# Varying an antibody against a DUF1311 protein, one side chain at a time

A tyrosine on one of the target's helices makes a natural landmark: in the starting design, the antibody's first heavy-chain loop gathers around its ring. Much of the remaining site is charged, with acidic and basic side chains spread along neighboring helices. The target is a DUF1311 domain-containing protein from Pseudorhodobacter, and the binder is an antibody Fv, the paired variable domains of a heavy and a light chain.

The target sequence: MDASCIGAASGICMEQPGGFTTQGMSQCTSAETEVWDGHLNRAYKARMAEITPDQKTALREAQRAWIAFRDADCGLQYQMFIDGTMRSNIYTGCMLEMTARRALALRDLGGM

The starting design: VH: EVQLVESGGGLVQPGGSLRLSCAASGFPASVFDINWVRQAPGKGLEWVGQIRRSTKGSTTHYAESVKGRFTISRDDSKNSLYLQMNSLKTEDTAVYYCARLDLRHGINTLYWGQGTTVTVSS VL: DIVMTQTPLSLSVTPGQPASISCKSSQSLLNSDGDTLLNWVLQKPGQSPQRLIYEVSIRESGVPDRFSGSGSGTDFTLKISRVEAEDVGVYYCMQSLELLTFGQGTKLEIK

Co-folded model of the target and the binder:
Amino acid sequence: MDASCIGAASGICMEQPGGFTTQGMSQCTSAETEVWDGHLNRAYKARMAEITPDQKTALREAQRAWIAFRDADCGLQYQMFIDGTMRSNIYTGCMLEMTARRALALRDLGGM
Amino acid sequence: EVQLVESGGGLVQPGGSLRLSCAASGFPASVFDINWVRQAPGKGLEWVGQIRRSTKGSTTHYAESVKGRFTISRDDSKNSLYLQMNSLKTEDTAVYYCARLDLRHGINTLYWGQGTTVTVSS
Amino acid sequence: DIVMTQTPLSLSVTPGQPASISCKSSQSLLNSDGDTLLNWVLQKPGQSPQRLIYEVSIRESGVPDRFSGSGSGTDFTLKISRVEAEDVGVYYCMQSLELLTFGQGTKLEIK
């Protein structure tokens, strides 16, 4: 899988009944995010199994910083859309992009 | 910034009802599992119940001590969760917290509110 | 439900001395991914609870390394290598495998 697959599953989901509503789009995007979170989790565990104790510490700290940034950045986008009609969709889209790209980054770290 | 703010606590007689609110800021409440936890005076922490995120069907789960009396709900338009407490007993006297637990691999995160106090007394 | 049992329930420690708290679960806390979902939570006087350790031994950011967690299966231990005055409060073990359940708590006091 590569970056061109980001959004593919949620796009298919949105074509189903109820998928184009505000709630349906957020649910579809969140469902794909959970798939990418699974990929992220597997990549993280694979890296942790292969690396030295000092490298484990570095990876854990990098992942902590990434989670903090993801929450802050997606939260910022959420706060900037005060009128509210698309707030959840903006947030879940940010979460999808951040999670998918992080999963690919951790997978690619293993090919070094 | 991720924040959870509880409100709605107060004094109520045994057998009474009270509704607590948990206002979520910085994230849509429907995309994370949210828990209610309480602490009676001088006692330990006790899990009360949970509402699952929308991708898990927004299902609710309760501790046996409150099952049938307490109901958790979520209002997405207000980005808030509610704990409806009916048939209250003196044993329900506690500080009530809402909490977001995120079980991501390597790093799970836990955010707590400040708590709201419920007193059930004659 | 998964029952969590802590010992001791109260602990009085001279500053600079070690402390140890035991937690036992009624069943294994191992999930399908191979993670053991055992947490340690500290509630300082007048504050909301804060997690110290997750997945048995992983410290939250900002938690001093004098705190260490260990264990496997159903038996877990939190150790503080040198207790300081700021460590006073109530320590809970908490499982997050199936919903959440807490141990009874261990009150740590300085003496």

Every structure and binding outcome here is a computed prediction about the interface, and none has been checked by experiment.

Binder residues carry H: for the heavy chain or L: for the light chain, while target residues have no prefix. Numbering runs sequentially along each chain and follows no antibody scheme. In each round, a script makes a change to the working design, the best one so far.

## Round 1: H:R104L

What happens when a charged residue in CDR-H3, the third heavy-chain binding loop, becomes leucine? H:R104 lies against the target's D37 and forms a salt bridge with it.

Predicted binding is about the same, and the working design keeps its arginine. The leucine gives up D37 and rests on I67 instead. A new hydrophobic contact plausibly makes up for the lost charge pair.

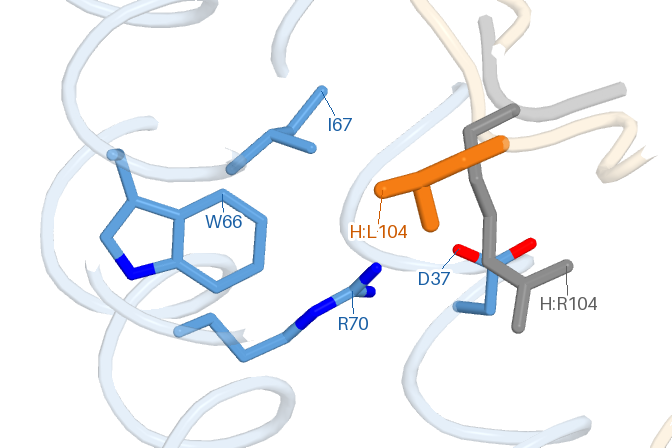
H:R104L, with the old side chain in gray, the new one in orange, and target residues D37, W66, I67 and R70 in blue. Each close-up shows one of several predicted models, with close polar atoms joined by dashes; the text counts only contacts that most of the models share.

## Round 2: H:H105S

How does serine compare with histidine at the next position in the loop? H:H105 only grazes the target's N41.

Predicted binding is stronger, and H:H105S enters the working design. The serine has backbone hydrogen bonds with D37, N41 and Q63, further hydrogen bonds with D37 and R70, and a contact with I67. Elsewhere, H:R100 no longer sits close to the similarly charged R70, and H:Y111 loses its hydrogen bond to D71. A small polar side chain probably lets this part of the loop settle comfortably against the helices.

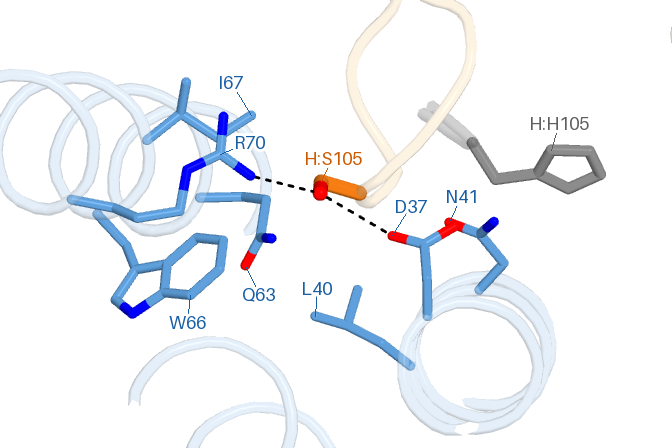
H:H105S, with the old binder overlaid on the new pose, among target residues including D37, N41, Q63, I67 and R70.

## Round 3: L:Y54E

Does it matter if a light-chain framework tyrosine becomes glutamate? L:Y54 makes only glancing contact with the target's R64.

Predicted affinity increases, so this change is carried forward too. The glutamate has no consistent partner on the target. Contacts shift elsewhere: H:V2 meets D71 and H:T55 meets A31, while H:R104 lets go of E34 and D37, H:I107 leaves I67, and H:R100 is near R70 again. A negative charge in the neighborhood of R64 may help, but the contacts do not explain the gain.

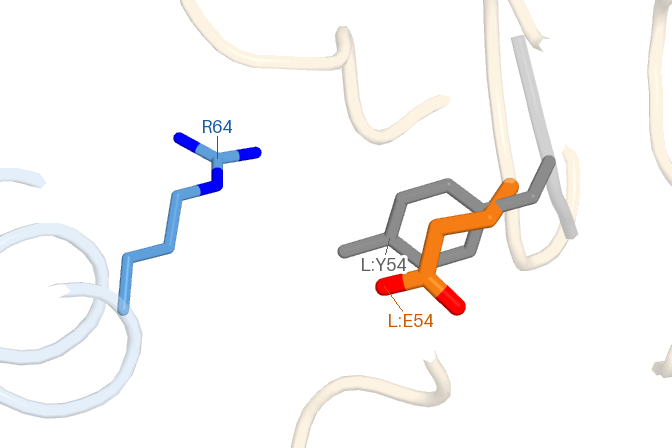
L:Y54E beside the target's R64.

## Round 4: H:L103I

How much difference does it make to move a branch along a side chain? In the working design, H:L103 of CDR-H3 rests against D37, and isoleucine is its isomer.

The change is predicted to impair binding, and leucine stays. Isoleucine makes no lasting contact with the target. Its neighbors also adjust: H:D102 loses a salt bridge with R70, and H:R104 trades N41 for E34 and D37. Isoleucine branches right next to the backbone, which may make it a poorer match for the shape of this loop.

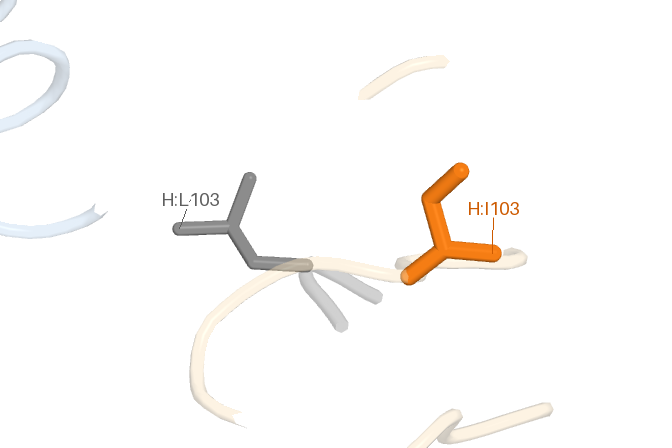
H:L103I, with the old binder overlaid on the new pose and no target residue near enough to draw.

## Round 5: H:F32N

What follows when an aromatic ring in CDR-H1 gives way to asparagine? H:F32 presses against Y91, the target's landmark tyrosine.

Predicted binding is weaker, so the phenylalanine is retained. Asparagine finds no steady contact, and the H:D102 salt bridge with R70 disappears here as well, although H:R104 picks up E34 and D37. The likely reading is that a short polar amide cannot replace a nonpolar ring in the cluster around Y91.

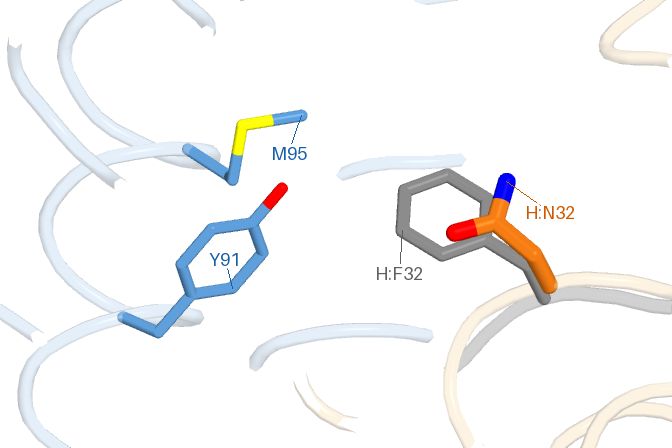
H:F32N with target residues Y91 and M95.

## Round 6: H:R53H

How does histidine fare in place of an arginine in CDR-H2? H:R53 lies along the target's E34 and forms a salt bridge with it.

Predicted affinity decreases, and the change is set aside. Histidine still hydrogen-bonds to E34, but it is shorter and usually uncharged, and the salt bridge is gone. H:T55 also stops packing against E34, and H:R100 loses its salt bridge with D71. New contacts from H:V31 to T92 and from L:E55 to K45 apparently do not compensate, which suggests that E34 is best served by a full positive charge.

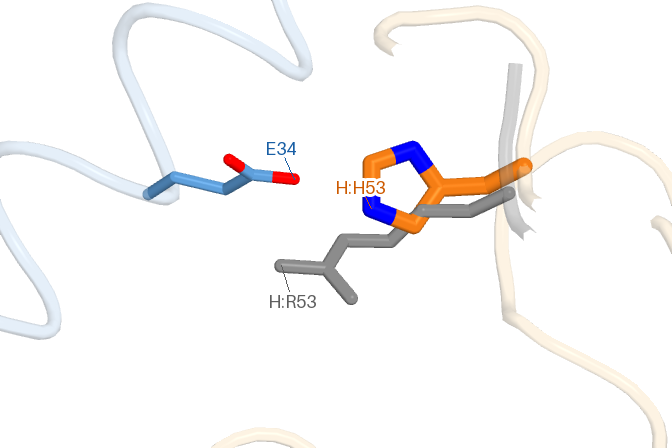
H:R53H next to the target's E34.

## Round 7: H:R53G

And what if the same position has no side chain at all? Glycine now replaces the arginine that pairs with E34.

This too is predicted to impair binding, and H:R53 remains. Glycine has no stable contact with the target, and the same H:T55 packing and H:R100 salt bridge are lost. Together, the two substitutions suggest that arginine's reach and charge matter both for E34 and for holding other contacts in place.

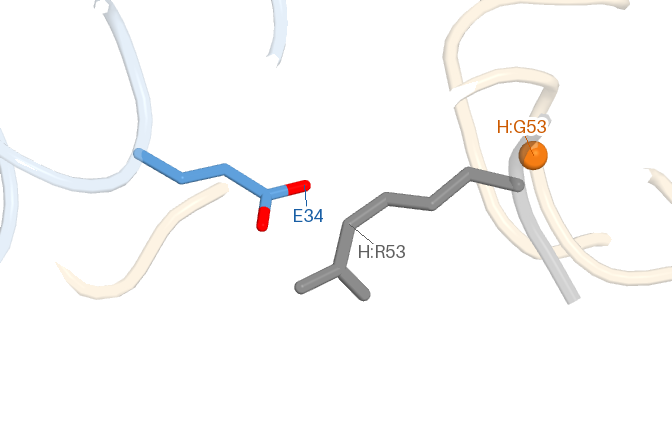
H:R53G with the target's E34.

## Round 8: H:S105E

What does glutamate do in a position that lies between an acid and a base? H:S105 hydrogen-bonds to both D37 and R70, has backbone hydrogen bonds with D37 and Q63, and touches I67.

Predicted binding is far weaker, and serine keeps its place. Glutamate does form a salt bridge with R70, and it retains the Q63 and I67 contacts. However, it loses the hydrogen bonds to D37 and puts its own negative charge beside that aspartate. Meanwhile, H:D102 loses its salt bridge with R70. Repulsion and added bulk probably outweigh the new charge pair: a charged side chain has to suit all its neighbors.

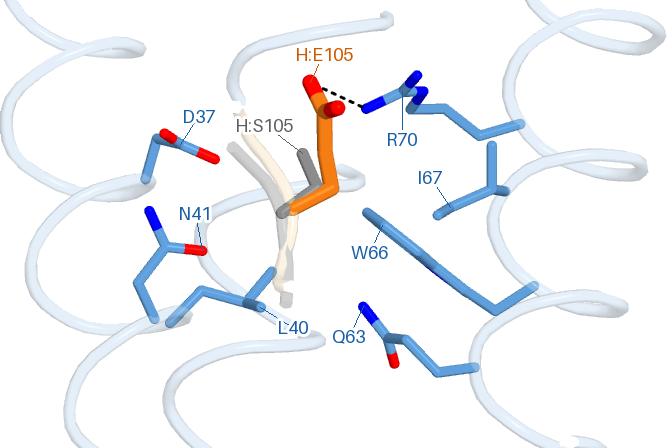
H:S105E among target residues including D37, Q63, I67 and R70.

## Round 9: H:P28W

What is the effect of putting the largest side chain where CDR-H1 has a compact proline? H:P28 sits against the target's Y78, S88 and Y91.

The change is predicted to improve binding and joins the working design. Tryptophan keeps those partners and extends to S26 and T92. Elsewhere, H:S77 gains a backbone hydrogen bond with R87 and H:R104 engages E34 and D37, while H:F32 eases away from Y91 and H:D102 loses its bridge to R70. The broad indole ring likely helps by covering more of this tyrosine-bearing patch than proline can.

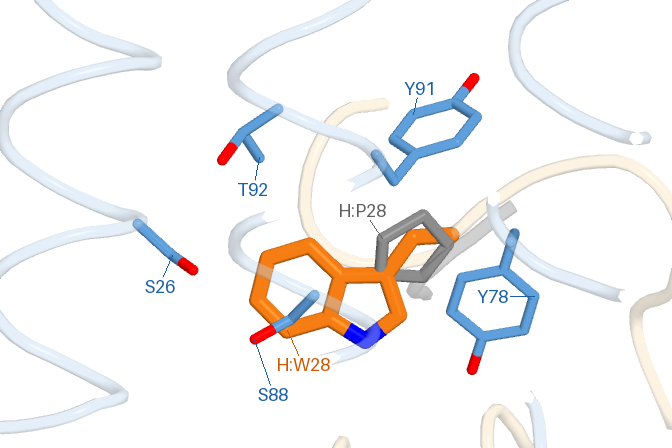
H:P28W with target residues S26, Y78, S88, Y91 and T92.

## Round 10: H:S105H

With the tryptophan in place, how does the original histidine compare at H:105? The serine it replaces is still bonded to D37, Q63 and R70 and in contact with I67.

Predicted affinity decreases, so the working design holds on to serine. The histidine looks well connected this time: it keeps the serine's hydrogen-bond partners, adds a backbone bond with N41, and packs against D37, W66, I67 and R70. Those contacts alone do not account for the result. Since both histidine and glutamate trail serine, one reasonable inference is that larger side chains fit here only at a cost.

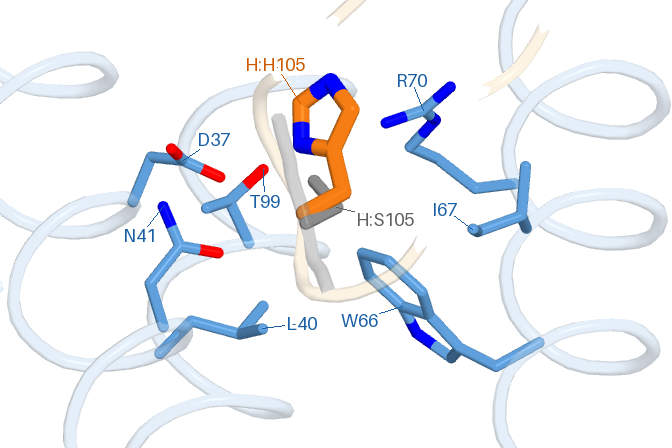
H:S105H among target residues including D37, N41, W66, I67 and R70.

## Round 11: L:S61Q

Does a longer polar side chain in CDR-L2 alter anything? L:S61, which becomes glutamine, just brushes the target's R64.

Predicted binding is essentially unchanged, and the serine stays. Glutamine skims both E61 and R64 without engaging either firmly, as might be expected at the rim of an interface.

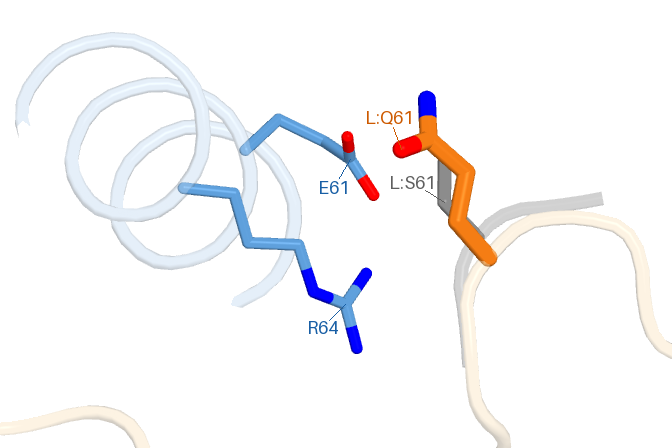
L:S61Q near target residues E61 and R64.

## Round 12: H:T55L

What comes of exchanging a threonine in CDR-H2 for nonpolar leucine? H:T55 contacts S30 and E34 and hydrogen-bonds to the latter.

Predicted affinity holds roughly level, so threonine is kept. Leucine loses the hydrogen bond but lies across S30, A31 and E34. In addition, H:S54 gains a hydrogen bond to Q27, and H:I107 reaches R60. The gains and the loss may simply cancel.

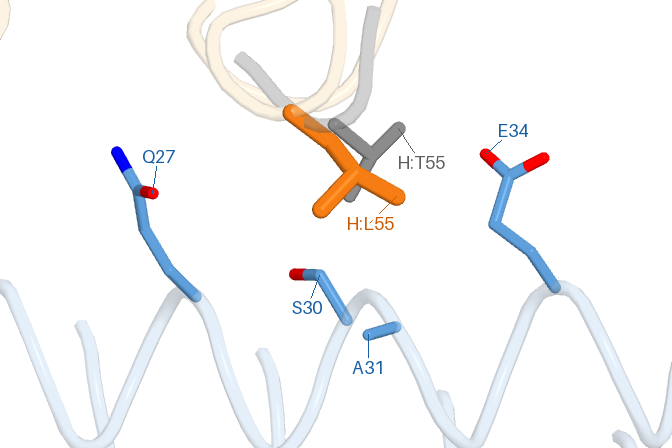
H:T55L with target residues Q27, S30, A31 and E34.

## Round 13: H:I34M

What about a CDR-H1 residue with no regular contact on the target? Here H:I34 becomes the more flexible methionine.

The change is predicted to leave binding much as it is, and it is not adopted. Methionine does not engage the target either, and the antibody seems to accommodate both hydrophobic side chains.

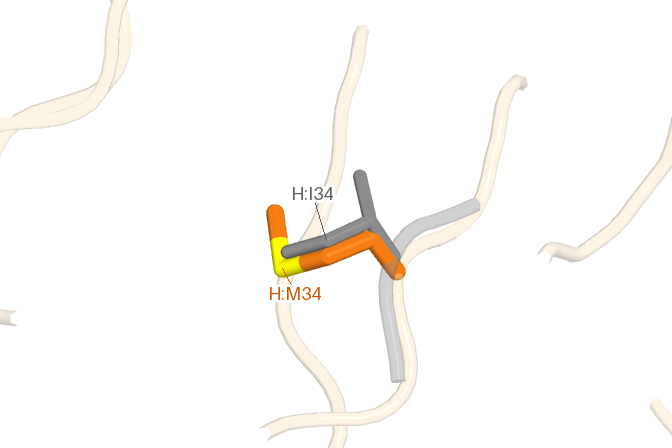
H:I34M, with no target residue close enough to show.

## Round 14: H:F32Y

How does the interface respond to a hydroxyl added to a ring? In the current working design, H:F32 is only in light contact with Y91 and M95.

With tyrosine, predicted binding is weaker, and phenylalanine stays. The tyrosine makes a hydrogen bond to Y91, so the contacts offer no obvious cause for the decline. Asparagine and tyrosine both add polarity, which hints that this position prefers a nonpolar ring, perhaps to support the loop itself.

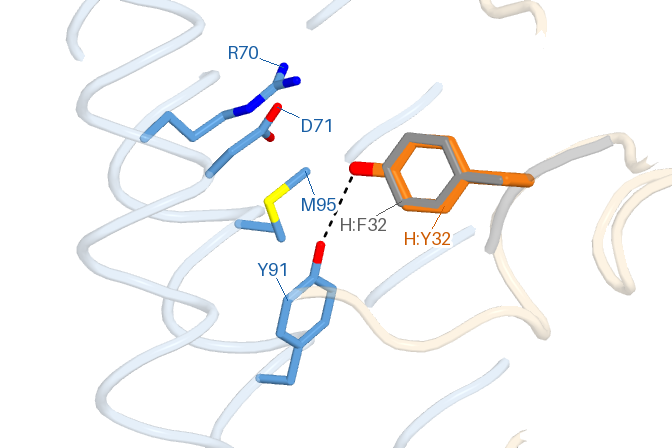
H:F32Y with target residues R70, D71, Y91 and M95.

## Round 15: L:I58N

How does a polar side chain compare with a hydrophobic one beside a target arginine? L:I58 of CDR-L2 leans on R60 and is changed to asparagine.

Predicted affinity is about the same, and the working design keeps isoleucine. Asparagine maintains the contact with R60 and adds a hydrogen bond to it, while H:I107 also meets R60. The new bond may do little more than replace bonds that both groups would otherwise make with water.

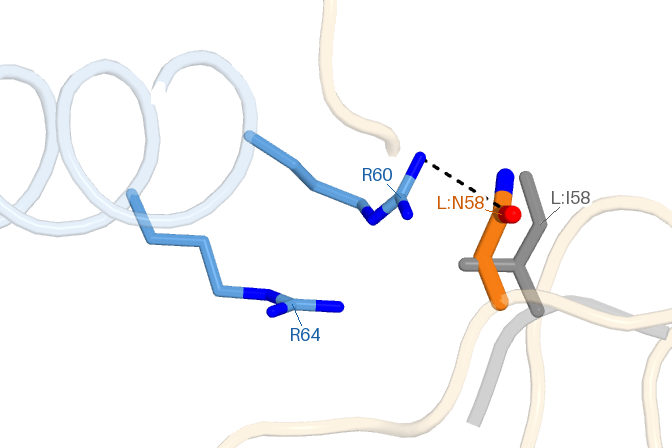
L:I58N beside target residues R60 and R64.

## The resulting design: H:P28W+H:H105S+L:Y54E

The best design of the series combines the changes from rounds 2, 3 and 9. Its predicted binding is far stronger than that of the starting design, and its interface is modelled with confidence.

The final sequence: VH: EVQLVESGGGLVQPGGSLRLSCAASGFWASVFDINWVRQAPGKGLEWVGQIRRSTKGSTTHYAESVKGRFTISRDDSKNSLYLQMNSLKTEDTAVYYCARLDLRSGINTLYWGQGTTVTVSS VL: DIVMTQTPLSLSVTPGQPASISCKSSQSLLNSDGDTLLNWVLQKPGQSPQRLIEEVSIRESGVPDRFSGSGSGTDFTLKISRVEAEDVGVYYCMQSLELLTFGQGTKLEIK

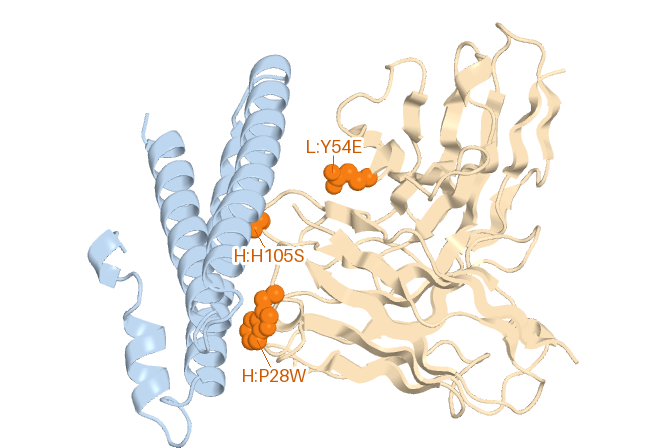
The whole final complex, with the target in pale blue, the binder in pale orange, and the side chains of H:P28W+H:H105S+L:Y54E as orange spheres.

## What this target wants from a binder

Around Y78 and Y91, the predictions favor broad aromatic coverage. Tryptophan at H:28 spans the patch, H:F27 adds packing against Y91, and H:32 does better as phenylalanine than as either polar replacement tried. Opposite E34, they favor the long, positively charged arginine at H:53.

Among D37, Q63, I67 and R70, the preference is for a closely seated CDR-H3, with a small hydrogen-bonding serine at H:105 and leucine at H:103. H:I107 packs nearby, and salt bridges join H:R100 to D71 and L:D35 to K45, although no round tests those positions directly. Glutamate is favored over tyrosine at L:54 for reasons that remain unclear. H:34, H:55, H:104, L:58 and L:61 each tolerate the one alternative tried.

The predictions argue against giving up the charge at H:53, adding polarity at H:32, branching next to the backbone at H:103, or enlarging H:105, above all with a negative charge beside D37. They also show that an extra hydrogen bond or contact need not mean stronger predicted binding, so each side chain is best judged by how well its size and charge suit its surroundings.